The target is the molybdopterin synthase sulfur carrier subunit from Gammaproteobacteria.

Target sequence: MIKVFFFAQIREMTGVSSLNVLEKHADIASLIISLSQIGDNWKIAFSSSKLLVAVNHTLVSKNHPLNSGDEVAFFPPVTGG

Starting antibody Fv, with heavy (HC) and light (LC) chains each numbered sequentially: VH: QVQLQESGPGLVKPSETLSLTCTVSGFSVTSYHVHWVRQAPGKGLEWLGVIYYFGIEIYNTPFTSRLTISVDTSKNQFSLKLSSVTAADTAVYYCAREDGGAFDHWGQGTLVTVSS VL: EIVLTQSPDFQSVTPKEKVTITCRASQSVSSDLHWYQQKPDQSPKLLIKHASTLVSGIPSRFSGSGSGTDFTLTINSLEAEDAATYYCQQTFRHPWTFGQGTKLEIK

Co-folded model of the target and the binder:
Amino acid sequence: MIKVFFFAQIREMTGVSSLNVLEKHADIASLIISLSQIGDNWKIAFSSSKLLVAVNHTLVSKNHPLNSGDEVAFFPPVTGG
Amino acid sequence: QVQLQESGPGLVKPSETLSLTCTVSGFSVTSYHVHWVRQAPGKGLEWLGVIYYFGIEIYNTPFTSRLTISVDTSKNQFSLKLSSVTAADTAVYYCAREDGGAFDHWGQGTLVTVSS
Amino acid sequence: EIVLTQSPDFQSVTPKEKVTITCRASQSVSSDLHWYQQKPDQSPKLLIKHASTLVSGIPSRFSGSGSGTDFTLTINSLEAEDAATYYCQQTFRHPWTFGQGTKLEIK
């Protein structure tokens, strides 16, 4: 089981702050594919190539592997400045 | 033919766990997702939650601590468990098939009464 | 959470009249708004999906319009069997929500 958190615009677009993923996913990219299937607003939220992701508080790439017990966080691109 | 059928006990005591099953046929549980919706007597419709075949659960906010939805793909069955029930949980419970957000097929509903 | 407010709550109508039911969302739901009919002791029945798409098998007297925050269900020539409660539903953002319902009765 993996716990997933959504922040800022990701949380606002989906309406979800956190959820659990019960099925194993090999990596972040496969998790994004599953999340994008939830609805049109999810597909839009996760379609950006600038989407940031952290696993256990460390920023990672989309090919980063996932293991049971991981905490995953999704962030929008930085928009300031 | 697409069919959904809810089943389970019609009477549940306060503080116990309400447990329902939705048996489906006529579609693949990996192509369409089934949601749970309830309706208190004389009241409107309330979305409860969904489980996606890829193992993601989403629940309506008031239920996140009490509600578990699961799927058994080998039996074409969805399950709902609502713990610590009170009289406020008395309702007709529906399972409904989603297609692009819209619920195009509904079970007939099953009334669950929470009473001492 | 997106709140859907329907108007009116109740309407007593004469057959063959045009009936209009509105649904207003507290924030934009794009076109992810659906309409259901529910008769007493029956499950809801999908009428209109994605604001304006009439579901196969639903009479053409039903139509839907709108986008964003303001949506309308129209029954162009009411028939007696149309006495029911009507609900709008948004599926743009979780949690998914329904309007409070509009009950139509025949005069």

All structures and outcomes here are computed predictions, and none has been tested by experiment.

What happens when LC R93L replaces an arginine in CDR-L3 with leucine? Predicted binding stays about the same. The arginine hydrogen-bonds to the backbone of target E12 and rests against E12 and G15, whereas leucine lies along target M13, T14 and G15. The new packing may offset the lost hydrogen bond. The starting design remains the reference, the best design so far, on which each trial is built and judged.

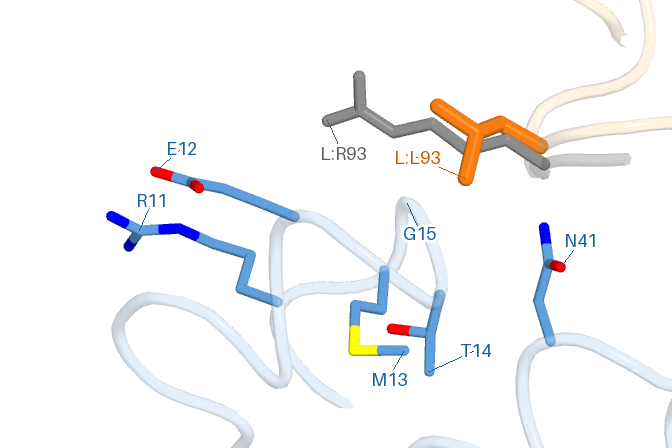
LC R93L, with the old side chain in gray, the new one in orange, and target residues including E12, M13, T14 and G15 in blue. Throughout, dashed lines are the polar contacts of just the one model drawn; the description keeps to bonds found in a majority of the models.

How does a larger aromatic ring fare in CDR-H2, with HC Y52W? This substitution is predicted to impair binding. Tyrosine sits against I38 in a target helix, but the tryptophan variant cannot be placed with confidence. The indole may be too bulky here, though there is no reliable structure to confirm it. The tyrosine stays.

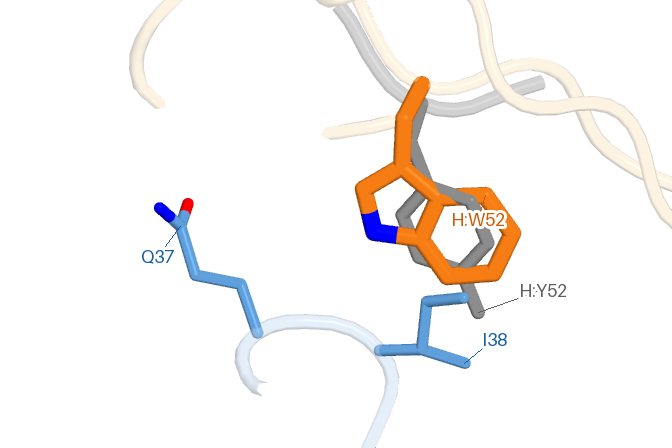
HC Y52W beside target Q37 and I38.

What about HC I56F, which trades a branched side chain in the same loop for a ring? The variant is expected to be a weaker binder and is set aside. Isoleucine nestles among target L19, V21, S34, L35 and I38, a mostly hydrophobic patch where a strand meets a helix. Phenylalanine yields no dependable arrangement, which suggests that its larger, flat side chain fits poorly despite being hydrophobic.

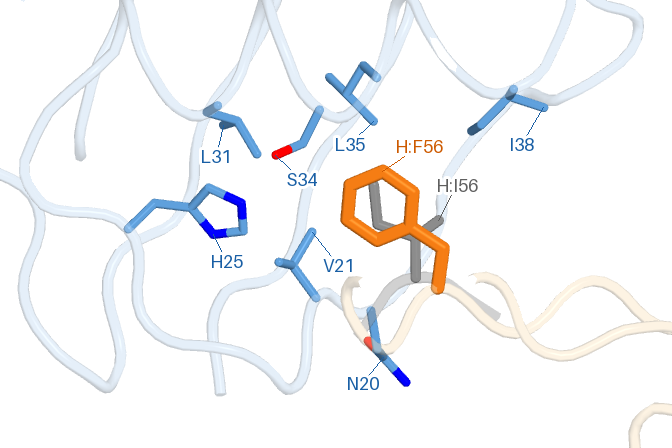
HC I56F among target residues including V21, S34, L35 and I38.

Does adding a hydroxyl matter, as in HC F54Y? It is predicted to impair binding. This CDR-H2 phenylalanine lies against the helical target residues S34, Q37 and I38, and with tyrosine the binding geometry becomes uncertain. The hydroxyl might lack room or a hydrogen-bond partner. The reference is unchanged.

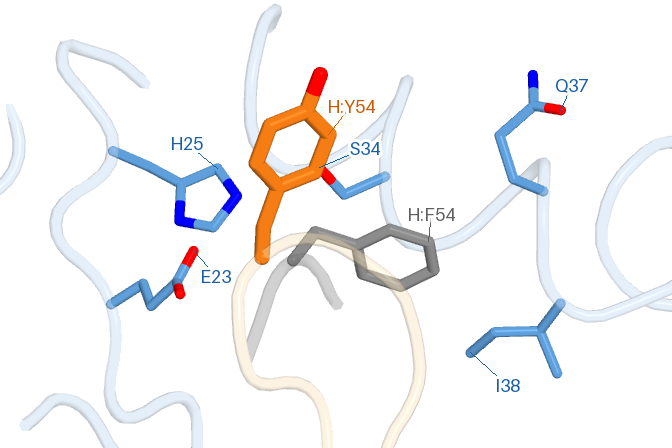
HC F54Y near target H25, S34, Q37 and I38.

And if that ring gives way to an aliphatic side chain, with HC F54L? The result is expected to be a weaker binder, so phenylalanine is retained. Leucine has no trustworthy placement against target S34, Q37 and I38. Hydrophobic character alone seems insufficient, and the size and shape of the phenyl ring probably matter.

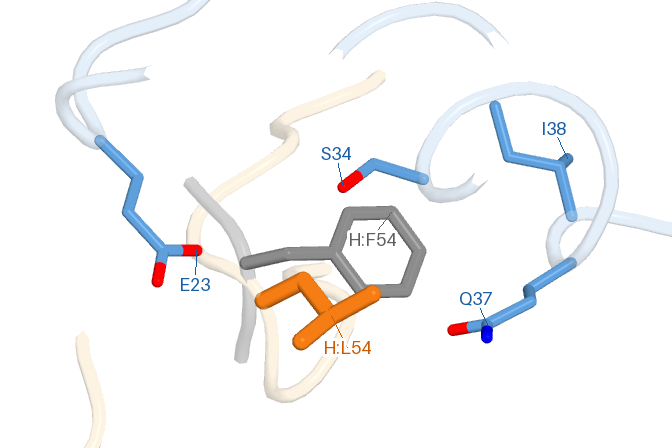
HC F54L with target E23, S34, Q37 and I38.

What comes of HC I58L, which moves a side-chain branch point in CDR-H2? The substitution is predicted to improve binding. Isoleucine touches target I38 and W42, while leucine keeps I38 and reaches V16 and L19 in place of W42. Neighboring HC E57 loses its packing against target L22. Since the two side chains are isomers, the gain plausibly comes from a better match of shape to this hydrophobic surface. The design carrying HC L58 becomes the reference.

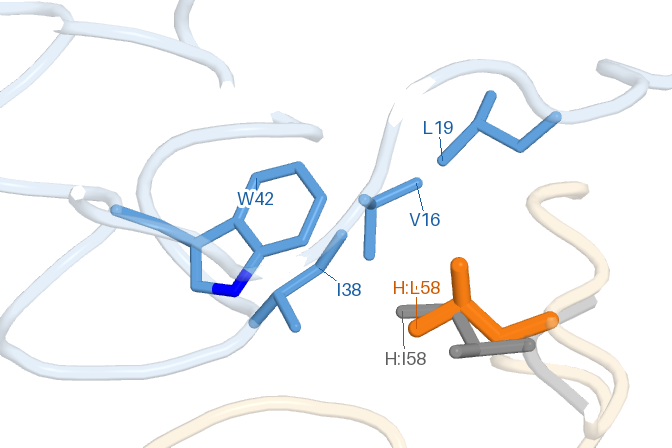
HC I58L amid target V16, L19, I38 and W42.

How does the design respond when HC E57D shortens the acidic residue next door? It is expected to be a weaker binder. In the reference, HC E57 forms a backbone-to-backbone hydrogen bond with N20 in a target strand. Aspartate only grazes target L19, N20 and L22. Holding the carboxylate closer to the main chain may disturb the backbone pairing, and the substitution is dropped.

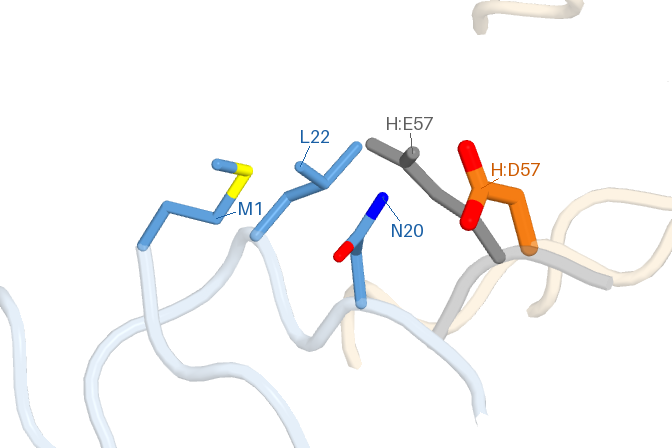
HC E57D alongside target M1, N20 and L22.

What does reversing a charge in CDR-L1 do, with LC D32K? It is predicted to improve binding greatly. The aspartate has no stable target contact in the reference, and in the starting design it lies near the similarly negative target D40. Lysine forms a salt bridge with D40. Turning a likely repulsion into an attraction would account for the size of the gain. LC K32 joins HC L58 in the reference.

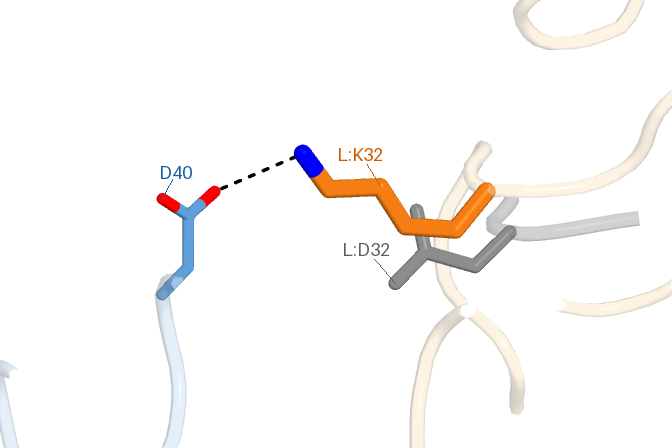
LC D32K next to target D40.

Back in CDR-H2, what follows from enlarging a ring with HC Y53W? This variant is expected to be a weaker binder. HC Y53 uses its backbone to hydrogen-bond with target K24, whereas tryptophan loses that bond and merely brushes target E23 and Q37. A side chain can influence where its own backbone sits, and tyrosine may hold this loop in a suitable position. It is kept.

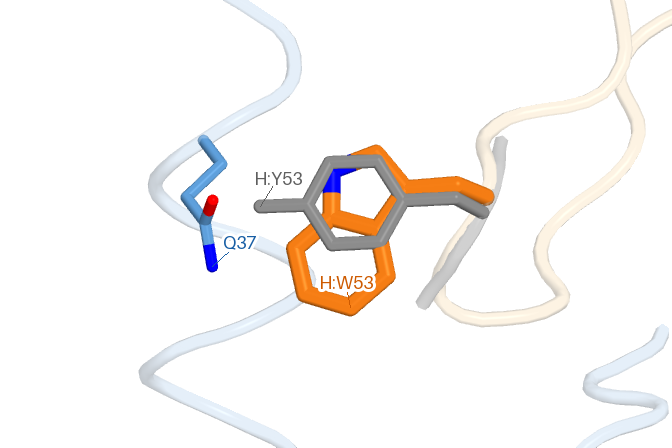
HC Y53W near target Q37.

How does LC R93L behave now that HC L58 and LC K32 are present? Predicted binding is again essentially unchanged. Arginine bonds to the backbone of target E12 and touches G15, while leucine gives up the bond and contacts T14 and G15. That hydrogen bond appears dispensable in both backgrounds, but with nothing gained the reference keeps arginine.

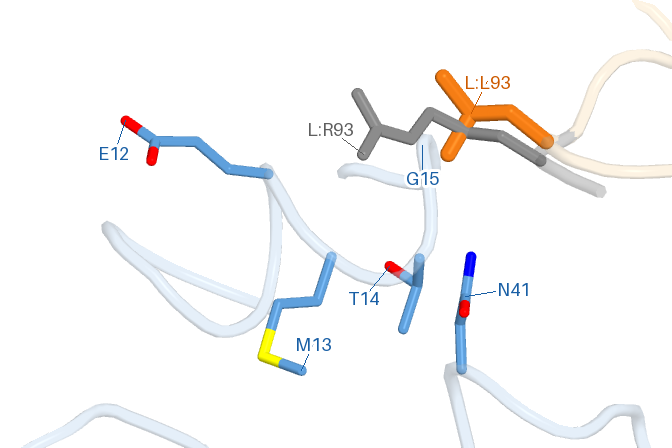
LC R93L beside target E12, T14 and G15.

What is the effect of a small, branched side chain in CDR-H2, with HC F54V? It is predicted to impair binding severely and is discarded. In the reference, phenylalanine covers target S34, Q37 and I38 and also makes a backbone hydrogen bond to target H25. The valine variant cannot be modelled reliably. Together with the tyrosine and leucine results, this suggests a site closely matched to a plain phenyl ring, with valine furthest from filling it.

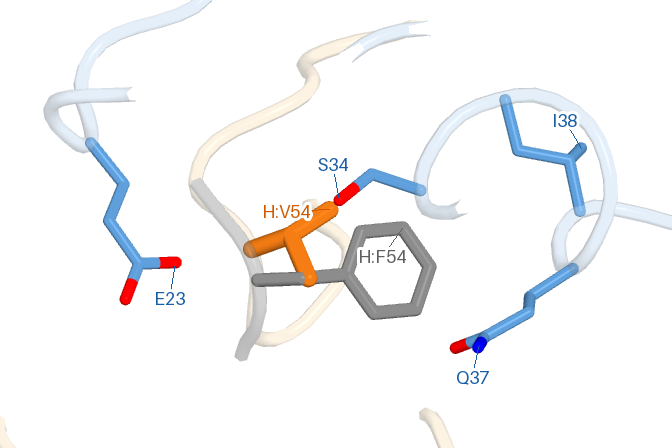
HC F54V facing target E23, S34, Q37 and I38.

Does LC R93M, which keeps a long, flexible side chain but removes its charge, make a difference? The variant is expected to bind about as well as the reference, and it is not adopted. Methionine retains the contact with target G15 and loses the hydrogen bond to the E12 backbone. As with leucine, the positive charge here seems to be optional.

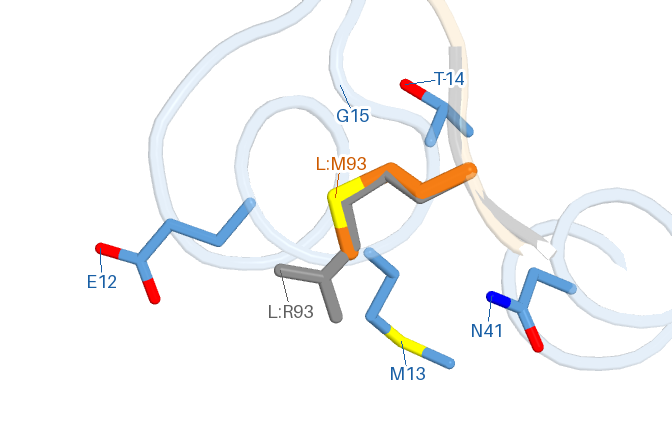
LC R93M near target E12, M13, T14 and G15.

One position along CDR-L3, what happens when LC H94Q swaps a ring for an amide? The substitution is predicted to impair binding. Histidine pairs its backbone with that of target T14, leans on V16 and W42, and hydrogen-bonds to W42. Glutamine preserves the T14 and V16 contacts but no longer engages W42. That loss is the likely cost, and histidine stays.

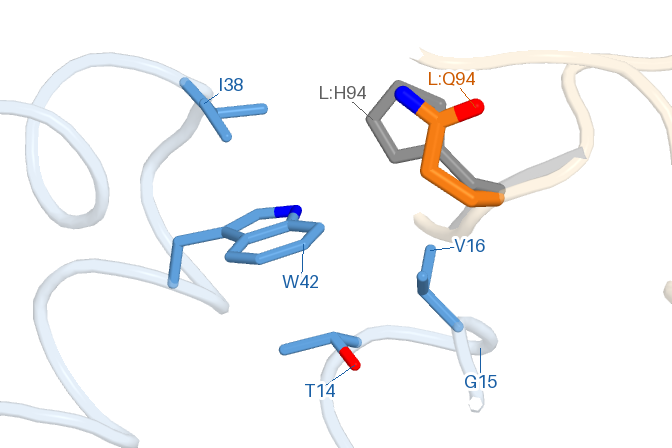
LC H94Q with target T14, V16 and W42.

What if the same position takes a negative charge, with LC H94E? The design is expected to be a much weaker binder. Glutamate hydrogen-bonds to target N41 and W42 and still lies against W42, but the backbone pairing with T14 and the contact with V16 disappear. LC F92 also loses its backbone hydrogen bond and packing with target N41. The new polar contacts apparently cannot make up for disturbing the loop's other interactions, so the reference stands.

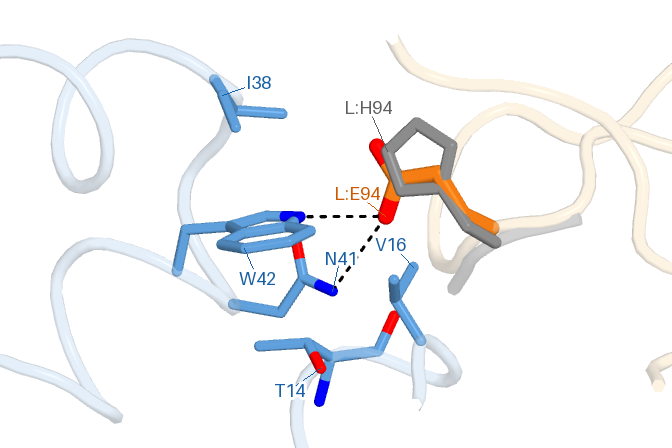
LC H94E among target T14, V16, N41 and W42.

How does a long, positive side chain fare in CDR-H2, with HC I51R? Predicted binding hardly moves. Isoleucine only skims target L22, while arginine forms a salt bridge with target E23. Meanwhile, the backbone hydrogen bonds from HC Y53 to target K24 and from HC F54 to target H25 vanish, as does the contact of HC I56 with target S34. These losses may cancel the benefit of the salt bridge. Isoleucine is retained.

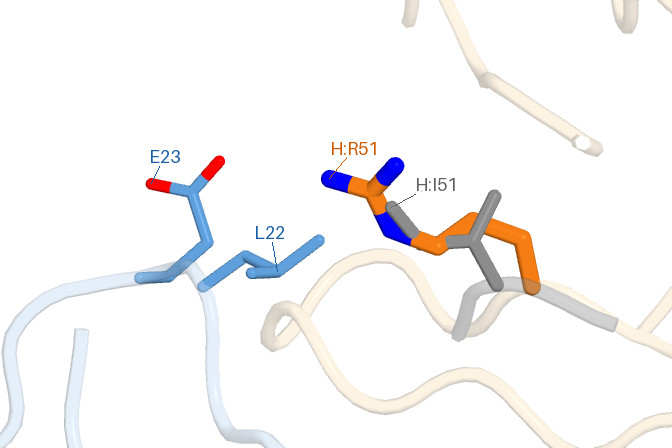
HC I51R beside target L22 and E23.

What results from exchanging an acid for a hydrophobic residue, with HC E57L? The variant is expected to be a stronger binder. Leucine preserves the backbone pairing with target N20 and adds packing against M1 and N20. Elsewhere, HC I56 loses touch with target V21, and LC F92 gives up its hydrogen bond and packing with target N41. The added packing seems to outweigh those losses. Set beside aspartate, this suggests that the position benefits from an intact backbone bond and has no need of a negative charge. HC L57 is carried into the reference.

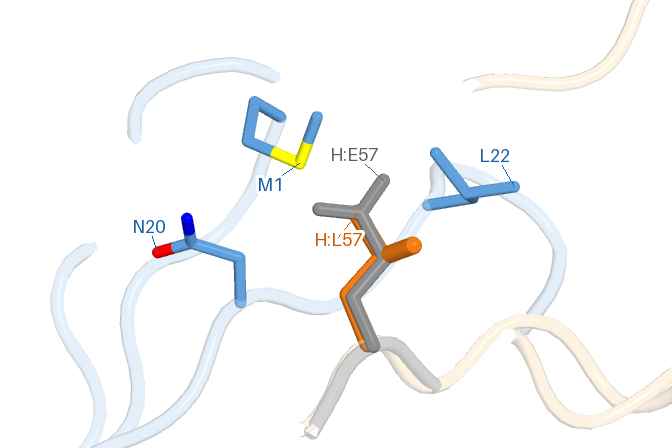
HC E57L against target M1, N20 and L22.

What does HC Y53Q do by replacing an aromatic ring with a flexible, polar side chain? It is predicted to impair binding sharply. Glutamine loses the backbone hydrogen bond to target K24 and scarcely reaches Q37. Adjacent HC F54 loses its bond to target H25 and its packing against Q37 and I38. Some contacts are gained: HC I56 meets target V21, HC L57 meets target L22, and LC F92 bonds to target N41 again. These evidently fall short. As the tryptophan trial also suggests, tyrosine may support the shape of this part of CDR-H2, and it remains in place.

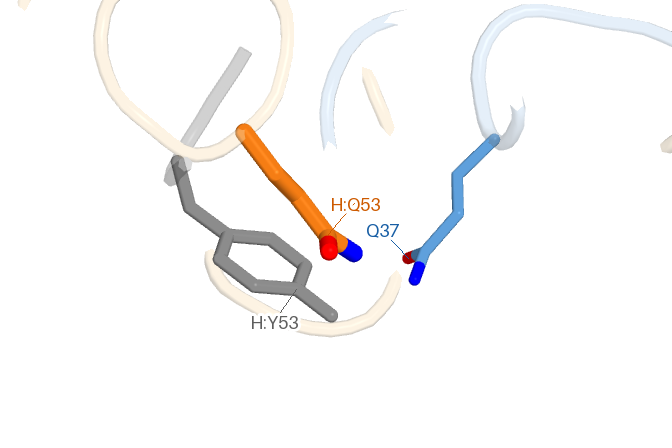
HC Y53Q next to target Q37.

Does trimming one carbon matter, with HC I56V? Binding is predicted to stay about level, and the reference keeps isoleucine. That residue contacts target L19, S34, L35 and I38, while valine reaches only L19 and L35. Those remaining contacts may be enough, so the site appears to tolerate a slightly smaller branched side chain more readily than a bulky ring.

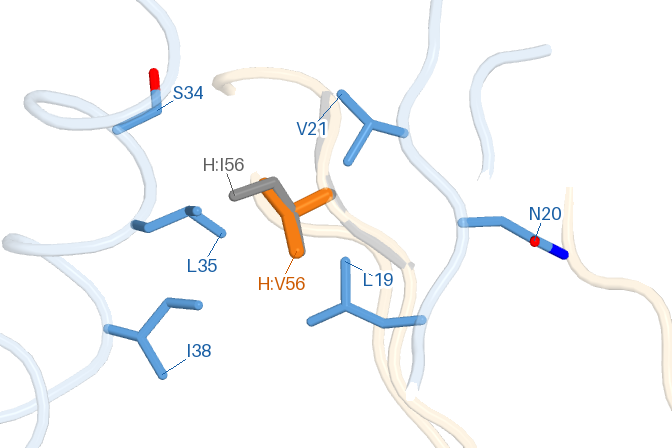
HC I56V among target L19, S34, L35 and I38.

The best design overall carries HC E57L, HC I58L and LC D32K. Its interface is modelled with confidence, and it is expected to be a much stronger binder than the starting design.

Final sequence: VH: QVQLQESGPGLVKPSETLSLTCTVSGFSVTSYHVHWVRQAPGKGLEWLGVIYYFGILLYNTPFTSRLTISVDTSKNQFSLKLSSVTAADTAVYYCAREDGGAFDHWGQGTLVTVSS VL: EIVLTQSPDFQSVTPKEKVTITCRASQSVSSKLHWYQQKPDQSPKLLIKHASTLVSGIPSRFSGSGSGTDFTLTINSLEAEDAATYYCQQTFRHPWTFGQGTKLEIK

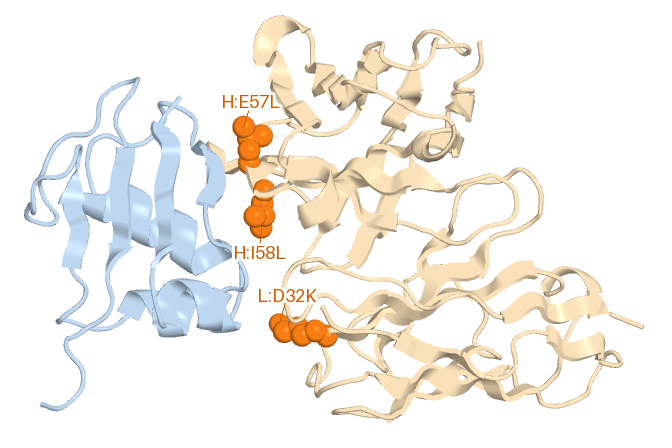
The whole final complex, with the target in pale blue, the binder in pale orange, and the side chains changed by HC E57L, HC I58L and LC D32K as orange spheres.

Against this target, the predictions favor a binder whose CDR-H2 combines hydrophobic packing with backbone hydrogen bonds to target N20, L22, K24 and H25. They prefer HC Y52 against target I38, HC Y53 as a likely support for the loop, and HC F54 across target S34, Q37 and I38. HC position 56 suits isoleucine or valine against target L19 and L35. Leucine is favored at HC 57, beside target M1 and N20, and at HC 58, over target V16 and L19.

On the light chain, the largest predicted gain comes from a positive side chain at LC 32 opposite target D40. LC 93 accepts arginine, leucine or methionine. Histidine is preferred to glutamine or glutamate at LC 94, although its earlier contacts are not among those seen in the final model.

The predictions argue against tryptophan at HC 52 or 53, glutamine at HC 53, a ring at HC 56, and every tested replacement of HC F54. They also disfavor acidic side chains at HC 57, LC 32 and LC 94, and offer no reward for new polar contacts that come at the expense of existing backbone hydrogen bonds.